Client: The target is a MarR family winged helix-turn-helix transcriptional regulator from Pseudomonadota.

Target sequence: MASRKLSAIYDAALAPAGLTLAQYALMRAVKSNQPVSLTDLGRELELERSTVGRNVKVLERLGALALTRGSEDQREAVVMLTESGTTMLEAALPLWQGCQATIRNQLGTGLDETIQALMNVV

Starting minibinder: SPREEEFLEIFEEIFEIIDDLKDFVDDEEDKQILRVLREEVRDWRKAVKDGDSGKIDSEQLKELVINLLAFAPGDPELAQKILNILRRVLAFLQ

Predicted starting complex, target first:
Amino acid sequence: MASRKLSAIYDAALAPAGLTLAQYALMRAVKSNQPVSLTDLGRELELERSTVGRNVKVLERLGALALTRGSEDQREAVVMLTESGTTMLEAALPLWQGCQATIRNQLGTGLDETIQALMNVV
Amino acid sequence: SPREEEFLEIFEEIFEIIDDLKDFVDDEEDKQILRVLREEVRDWRKAVKDGDSGKIDSEQLKELVINLLAFAPGDPELAQKILNILRRVLAFLQ
């Protein structure tokens, strides 16, 4: 197997949507958990809160996420997708799903032949 | 239903393999791929539990399982587990 990182493949595939892999993963987690605090988002993504905060700020500047301060009972700001962010995520989904052929090319000939044999037993 | 129960069993096997792969993979960006794949399976499990198993795209399920092989280079036991799940998926989706 070549030393190519799989993440580079996904980054290239997502570029037409204007997103890196890390940005796509963060937006998926926000979609699934919104309204979500930076602390909880860090727990979900298994990332440091400071790293999540920086990534959220980038996406906020792109118009993809909004930070909102809660009511007077809310101690930490929460993150939600904007309408633009939802549209970006929807455009990214088929690009994410379309990585299959590229990923299979990384598997090497033996595994690809085995997969083909399994796929042809219908 | 038997069909829904089979989906749920397949998803549990996929969760276990993804969790094993996350411990095996060194690259944090590659682990994020596994987290997104796990989230897709979680969404499918929710659809099955909600009675919406028709929402599951059979091609996407097959492709997800195939993608997991990319994370197990040089580990024939993990690769064989993934191929066994793929075989089960293909038989189930006939």
């Amino acid at each position: 197997m070549a030393s190519r990182k799989l993440s580079a493949i996904y980054d290239a595939a997502l570029a037409p949507a204007g997103l890196t892999l890390a940005q796509y993963a963060l937006m998926r987690a926000v979609k699934s958990n919104q309204p979500v605090s930076l602390t909880d988002l860090g727990r979900e993504l298994e990332l440091e809160r400071s790293t999540v905060g920086r990534n959220v700020k980038v996406l906020e500047r792109l118009g993809a996420l909004a930070l909102t301060r809660g009511s007077e009972d809310q101690r930490e700001a929460v993150v939600m997708l904007t309408e633009s962010g939802t549209t970006m995520l929807e455009a990214a989904l088929p690009l994410w799903q379309g990585c299959q052929a590229t990923i299979r090319n990384q598997l090497g000939t033996g595994l690809d032949e085995t997969i083909q044999a399994l796929m042809n037993v219908v | 239903s038997p069909r829904e129960e089979e989906f749920l069993e397949i998803f549990e096997e996929i969760f276990e393999i993804i969790d094993d792969l996350k411990d095996f993979v060194d690259d944090e960006e590659d682990k994020q791929i596994l987290r997104v794949l796990r989230e897709e399976v979680r969404d499918w499990r929710k659809a099955v539990k909600d009675g919406d198993s028709g929402k599951i795209d059979s091609e996407q399920l097959k492709e997800l399982v195939i993608n997991l092989l990319a994370f197990a280079p040089g580990d024939p036991e993990l690769a064989q587990k993934i191929l066994n799940i793929l075989r089960r998926v293909l038989a189930f989706l006939q």

Consultant: All structures and effects here come from computation, not experiment.

Client: What do the binder substitutions L37->G and Q60->R do?

Consultant: The mutant badly underperforms in silico. L37 originally rests against target W96, and Q60 hydrogen-bonds to target Q97. Glycine removes that packing and may loosen helix 2, but no reliable pose emerges to check this.

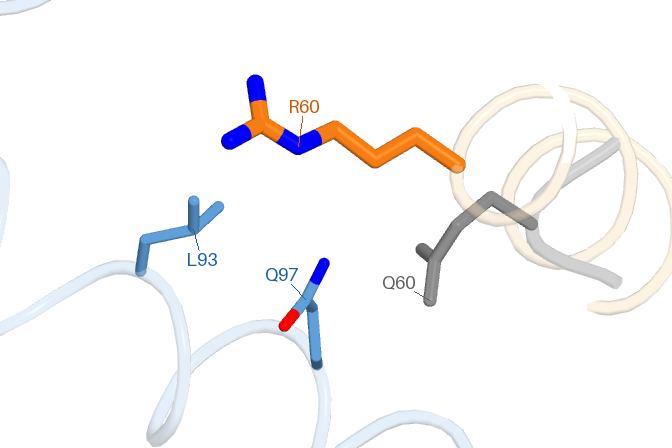
Q60->R near target L93 and Q97, with the old side chain gray, the new orange and target residues blue. Dashes in these pictures mark polar contacts in a single prediction; the discussion ignores those that don't recur across predictions.

Client: And R35->K, A70->I and F71->I?

Consultant: Computed binding goes down. In the baseline, R35 forms a salt bridge with target E46, while A70 and F71 touch target L6. Branched isoleucines may fit poorly there, though the mutant's placement is uncertain.

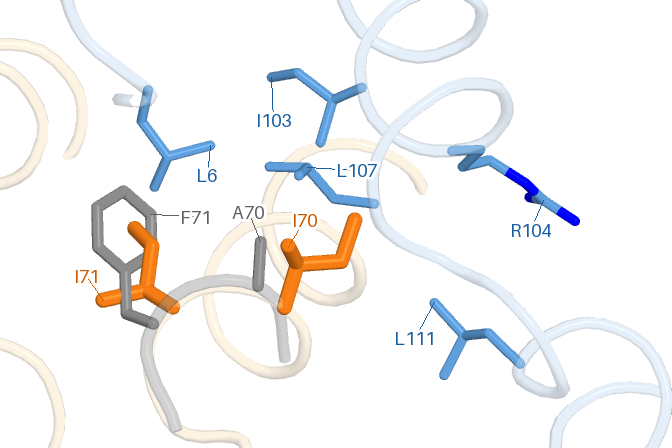
A70->I and F71->I near target L6, I103 and L107.

Client: What about L37->Q, E40->R and R87->F?

Consultant: They are predicted to impair binding severely, leaving no dependable pose. Position 37 turns polar beside target W96, and R87's packing against target L118 is at risk. E40 pairs with target R28, which would probably repel an arginine.

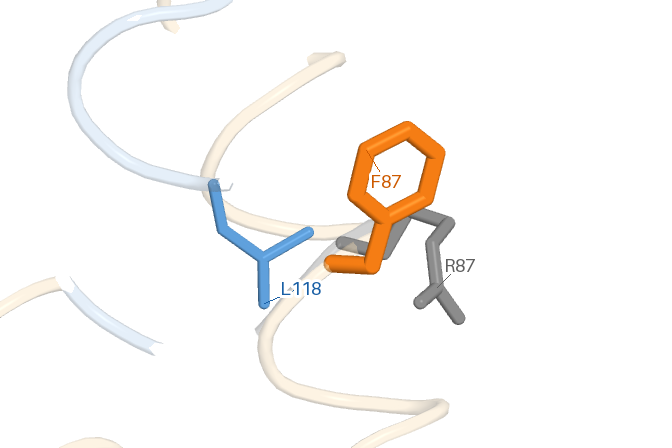
R87->F, overlaid on the baseline pose, near target L118.

Client: How do R35->V, V36->D and N67->I fare?

Consultant: The modelled interface deteriorates sharply. V36 lies against target A25 and W96, where burying a charge is probably costly. The side-chain hydrogen bonds from R35 and N67 to target L45 and Q100 also become impossible. The new arrangement is unclear.

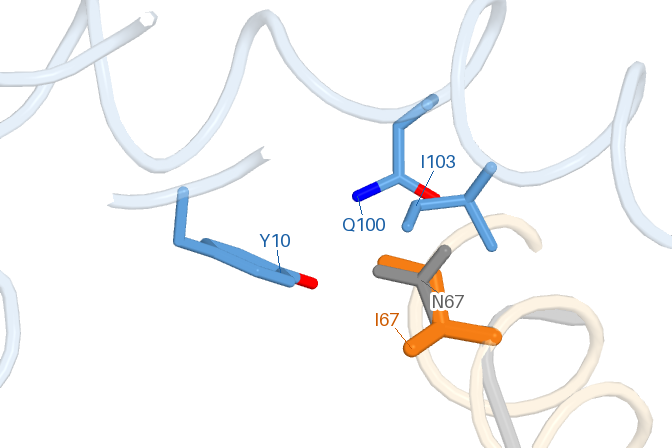
N67->I, overlaid on the baseline pose, near target Y10, Q100 and I103.

Client: And Q32->Y with I33->N?

Consultant: The modelled interaction gets much weaker, with no convincing placement. Q32 only grazes the target, but I33 nestles among its L6, Y10, L21 and W96. Polar asparagine likely suits that hydrophobic pocket poorly, though tyrosine's bulk may contribute.

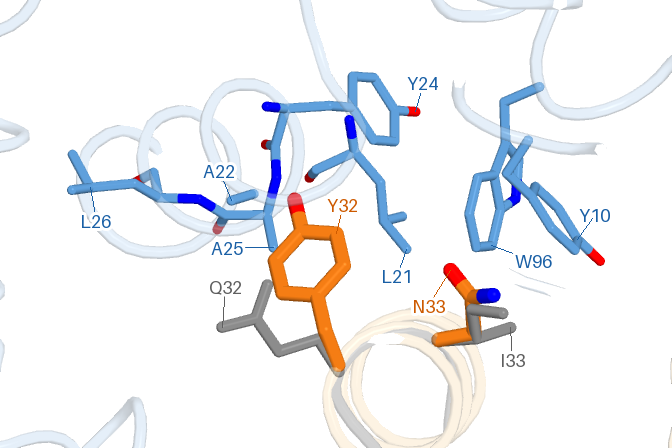
I33->N and Q32->Y, overlaid on the baseline pose, near target Y10, L21, A25 and W96.

Client: What comes of L37->M, Q60->N and N67->A?

Consultant: Computed binding goes up greatly, making this the baseline. M37 keeps target W96 and also reaches Q100. N60 and A67 lose hydrogen bonds but still touch target Q97 and Q100, respectively. Binder V36 gains target Y24, while E40 loses its salt bridge. Flexible methionine and smaller neighbours may let the helices settle together, but no single substitution can be credited.

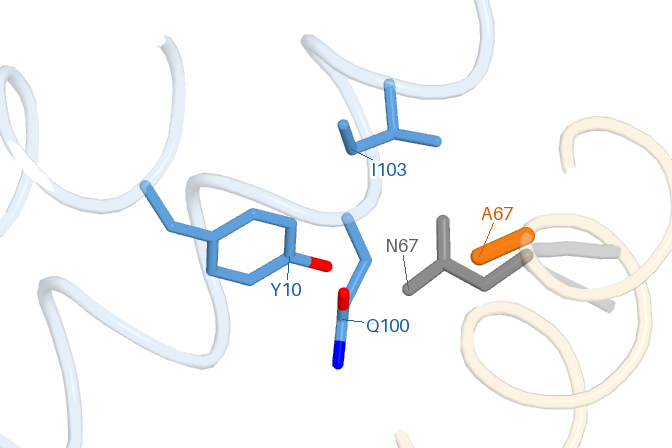
N67->A near target Y10, Q100 and I103.

Client: What about D30->P and M37->F?

Consultant: This mutant falls far short of the baseline in silico. F37 keeps methionine's partners, but P30 loses the hydrogen bonds to target L6 and S7, and nearby salt bridges to target K5 vanish. Proline may distort the start of helix 2.

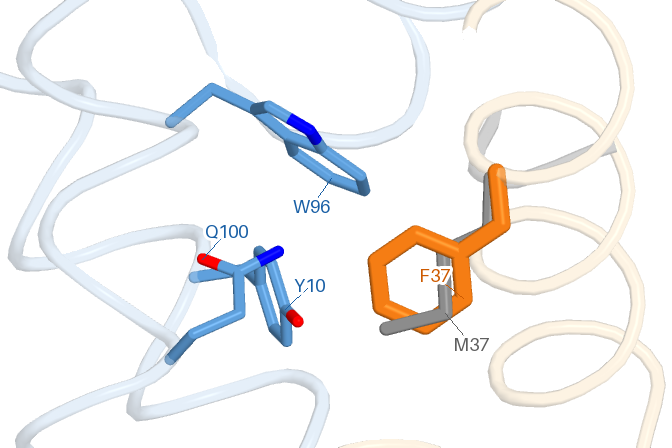
M37->F near target Y10, W96 and Q100.

Client: And I33->T with N60->A?

Consultant: Computed binding drops steeply, and the pose becomes uncertain. Threonine probably underfills the hydrophobic pocket I33 occupies, while alanine offers target Q97 less surface than N60 does.

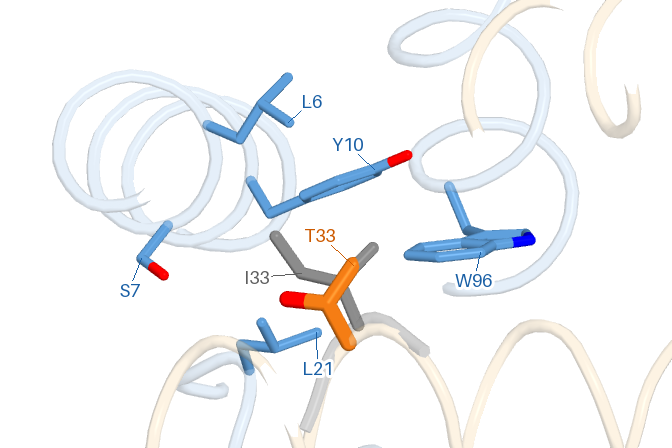
I33->T near target L6, Y10, L21 and W96.

Client: How about K22->R and M37->K?

Consultant: The pair is predicted to impair binding greatly. The binder adopts a different pose, with position 22 losing target E46 and position 37 losing target W96 and Q100. Lysine's charge is plausibly unwelcome where methionine packs.

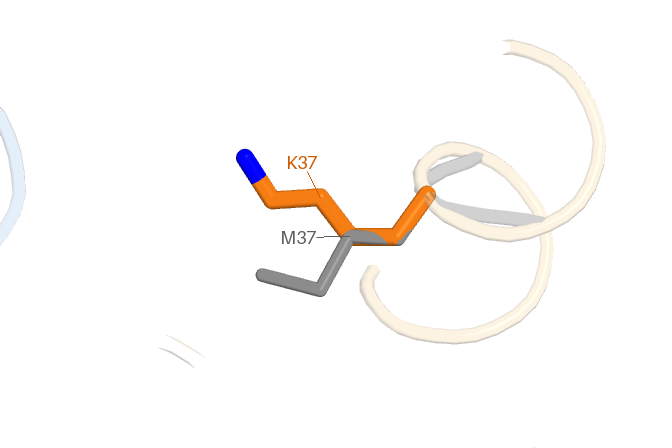
M37->K, with the old binder overlaid on the new pose and no target residue close enough to draw.

Client: What do N60->W, L83->N and L90->T do?

Consultant: The modelled interaction gets weaker. W60 spreads across target W96, Q97 and Q100, but helix 4 gives up its leucine contacts with target T114, L118 and M119. That loss seems to outweigh any gain.

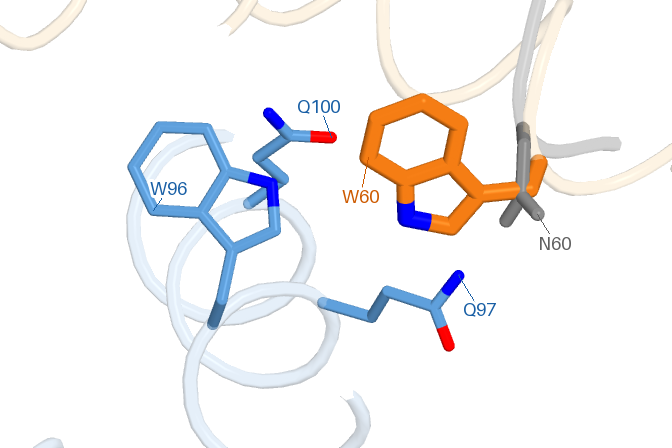
N60->W near target W96, Q97 and Q100.

Client: And E28->R with E63->N?

Consultant: The modelled interface improves, and both carry forward. Where E63 merely brushes the target, N63 sits against its Q100 and A101 and hydrogen-bonds to its R104. The binder's new R28 only skims target E46 and L47, so the shorter amide's fit is the likelier explanation, though charge attraction could help.

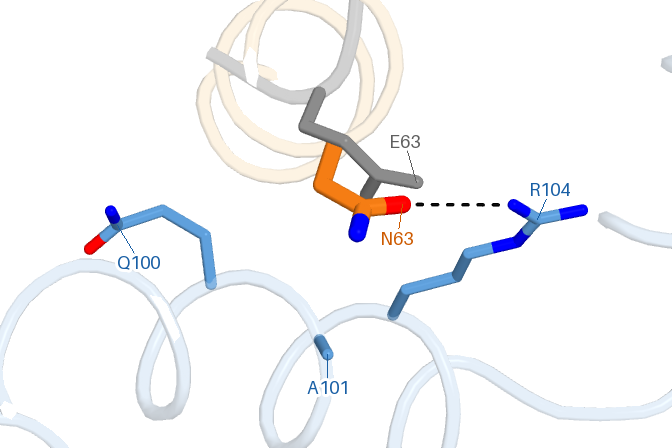
E63->N near target Q100, A101 and R104.

Client: What about R35->L and N63->Y?

Consultant: Computed binding is essentially unchanged, so the baseline stays. L35 keeps target L45 but loses the E46 salt bridge, and Y63 loses the hydrogen bond to target R104. New packing of binder L69 against target L107 and I115 may compensate.

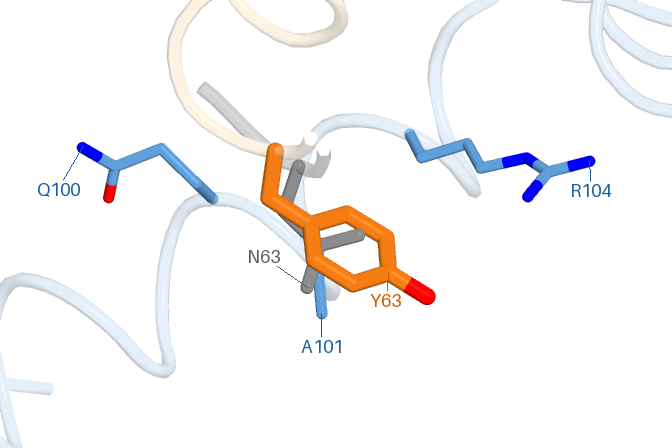
N63->Y near target Q100, A101 and R104.

Client: How do D27->E, L64->A and A70->L fare?

Consultant: The mutant underperforms in silico. Positions 27 and 64 have little target contact either way. L70 adds target I103 and L107, yet binder I33 loses target W96 and M37 loses target Q100. Extra bulk at 70, or less support from 64, may shift the helices.

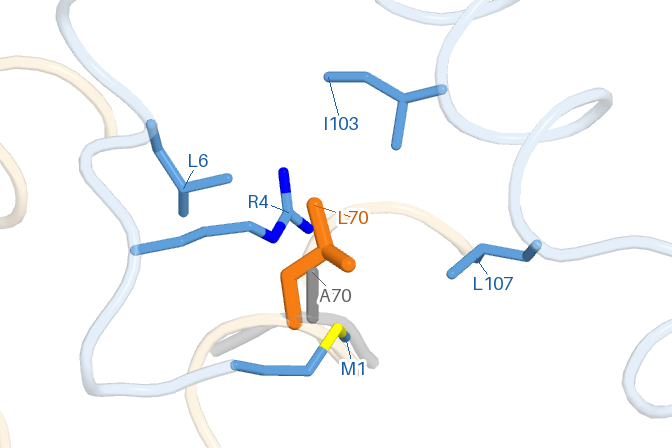
A70->L near target L6, I103 and L107.

Client: And E29->G, E39->I and E40->D?

Consultant: The modelled interaction gets stronger, giving a new baseline. I39 lies against target R28 and A29 and removes a negative charge beside target E44. D40 restores a salt bridge to target R28 and keeps the hydrogen bond to W96, while G29 gives up one to target S7. Better charge matching plausibly explains the combined gain.

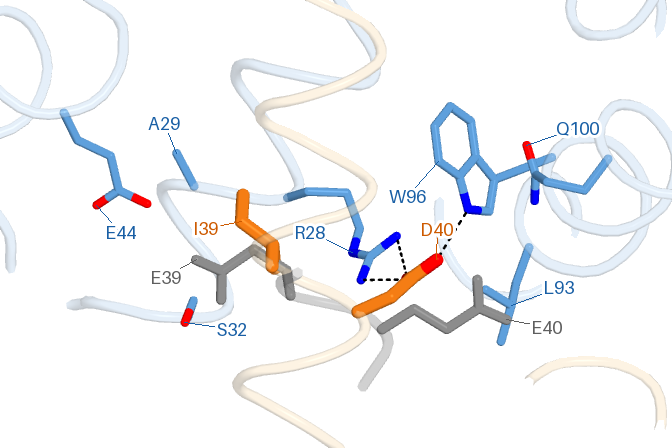
E39->I and E40->D near target R28, A29, E44 and W96.

Client: What comes of Q32->D, V36->A and I39->A?

Consultant: The mutant performs about the same in silico and is not kept. D32 retains target L21 and A22. A36 loses target R28, while A39 loses target A29 but hydrogen-bonds to that arginine through its backbone. The remaining packing apparently suffices.

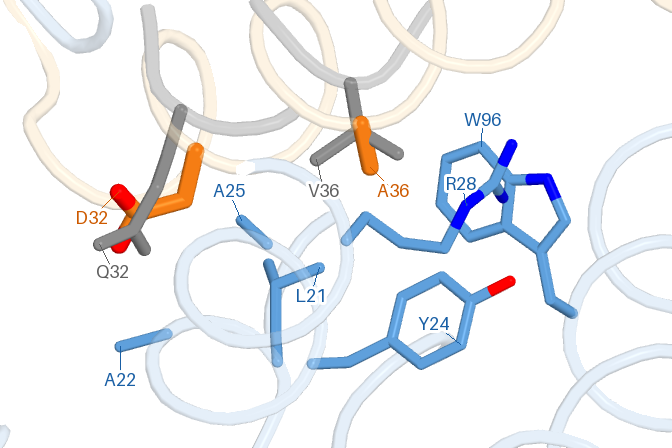
V36->A and Q32->D near target L21, A22, R28 and W96.

Client: And Q32->N, V36->A and D52->K?

Consultant: These are predicted to impair binding. N32 keeps glutamine's partners, A36 again loses target R28, and K52 makes no lasting contact. Binder R35 loses its salt bridge to target E46, but it does so in the previous mutant too, so the contacts don't explain the difference.

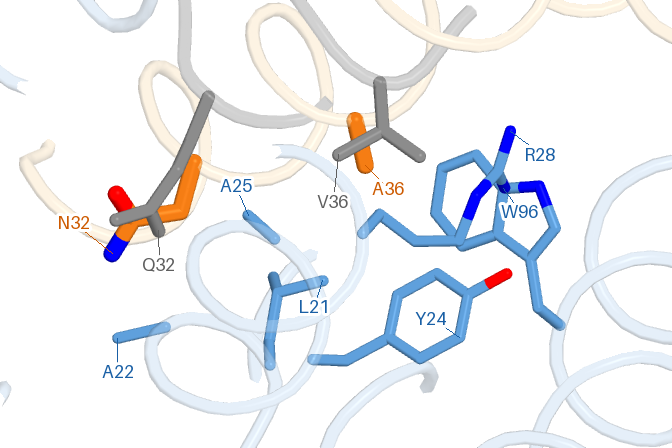
V36->A and Q32->N near target L21, A22, R28 and W96.

Client: What about Q32->D with R35->F?

Consultant: The modelled interface holds level, and the baseline stands. D32 swaps target A22 for A25. F35 trades arginine's polar bonds for packing against target A29, E44 and L45, while binder R28 picks up hydrogen bonds to the backbone of target L45 and E46, perhaps balancing the loss.

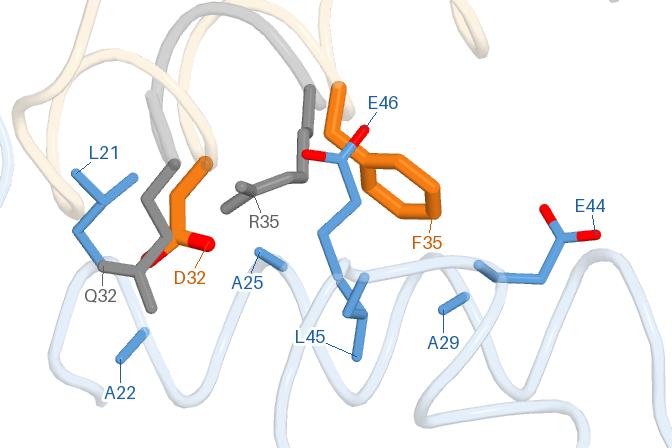
R35->F and Q32->D near target L21, A25, A29, E44 and L45.

Client: Which design is best overall?

Consultant: The one carrying E28->R, E29->G, L37->M, E39->I, E40->D, Q60->N, E63->N and N67->A. It far outperforms the start in silico, with a confidently predicted interface.

Final sequence: SPREEEFLEIFEEIFEIIDDLKDFVDDRGDKQILRVMRIDVRDWRKAVKDGDSGKIDSENLKNLVIALLAFAPGDPELAQKILNILRRVLAFLQ

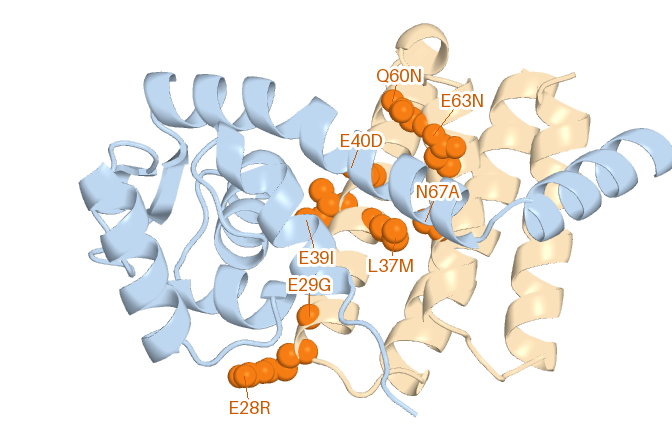
The final complex, with the target pale blue, the binder pale orange and side chains that differ from the start as orange spheres.

Client: So what does this target want from a binder?

Consultant: The predictions favor a hydrophobic face on helix 2, with I33 in the pocket of target L6, Y10, L21 and W96, and V36 and M37 against that same tryptophan. Alongside, they favor an uncharged residue at 39, acids at 40 and 43 facing target R28, and R42 facing target E44.

On helix 3, they favor compact N60, N63 and A67 along target Q97 to R104, and on helix 4, leucines against target L118 and M119. Binder positions 32 and 35 look more tolerant.

Mutants with polar residues at 33, 37, 83 or 90, glycine at 37, aspartate at 36, arginine at 40, proline at 30 or more bulk at 70 all underperform in silico. These are the choices to avoid, though each comes with other substitutions, so its individual cost remains an inference.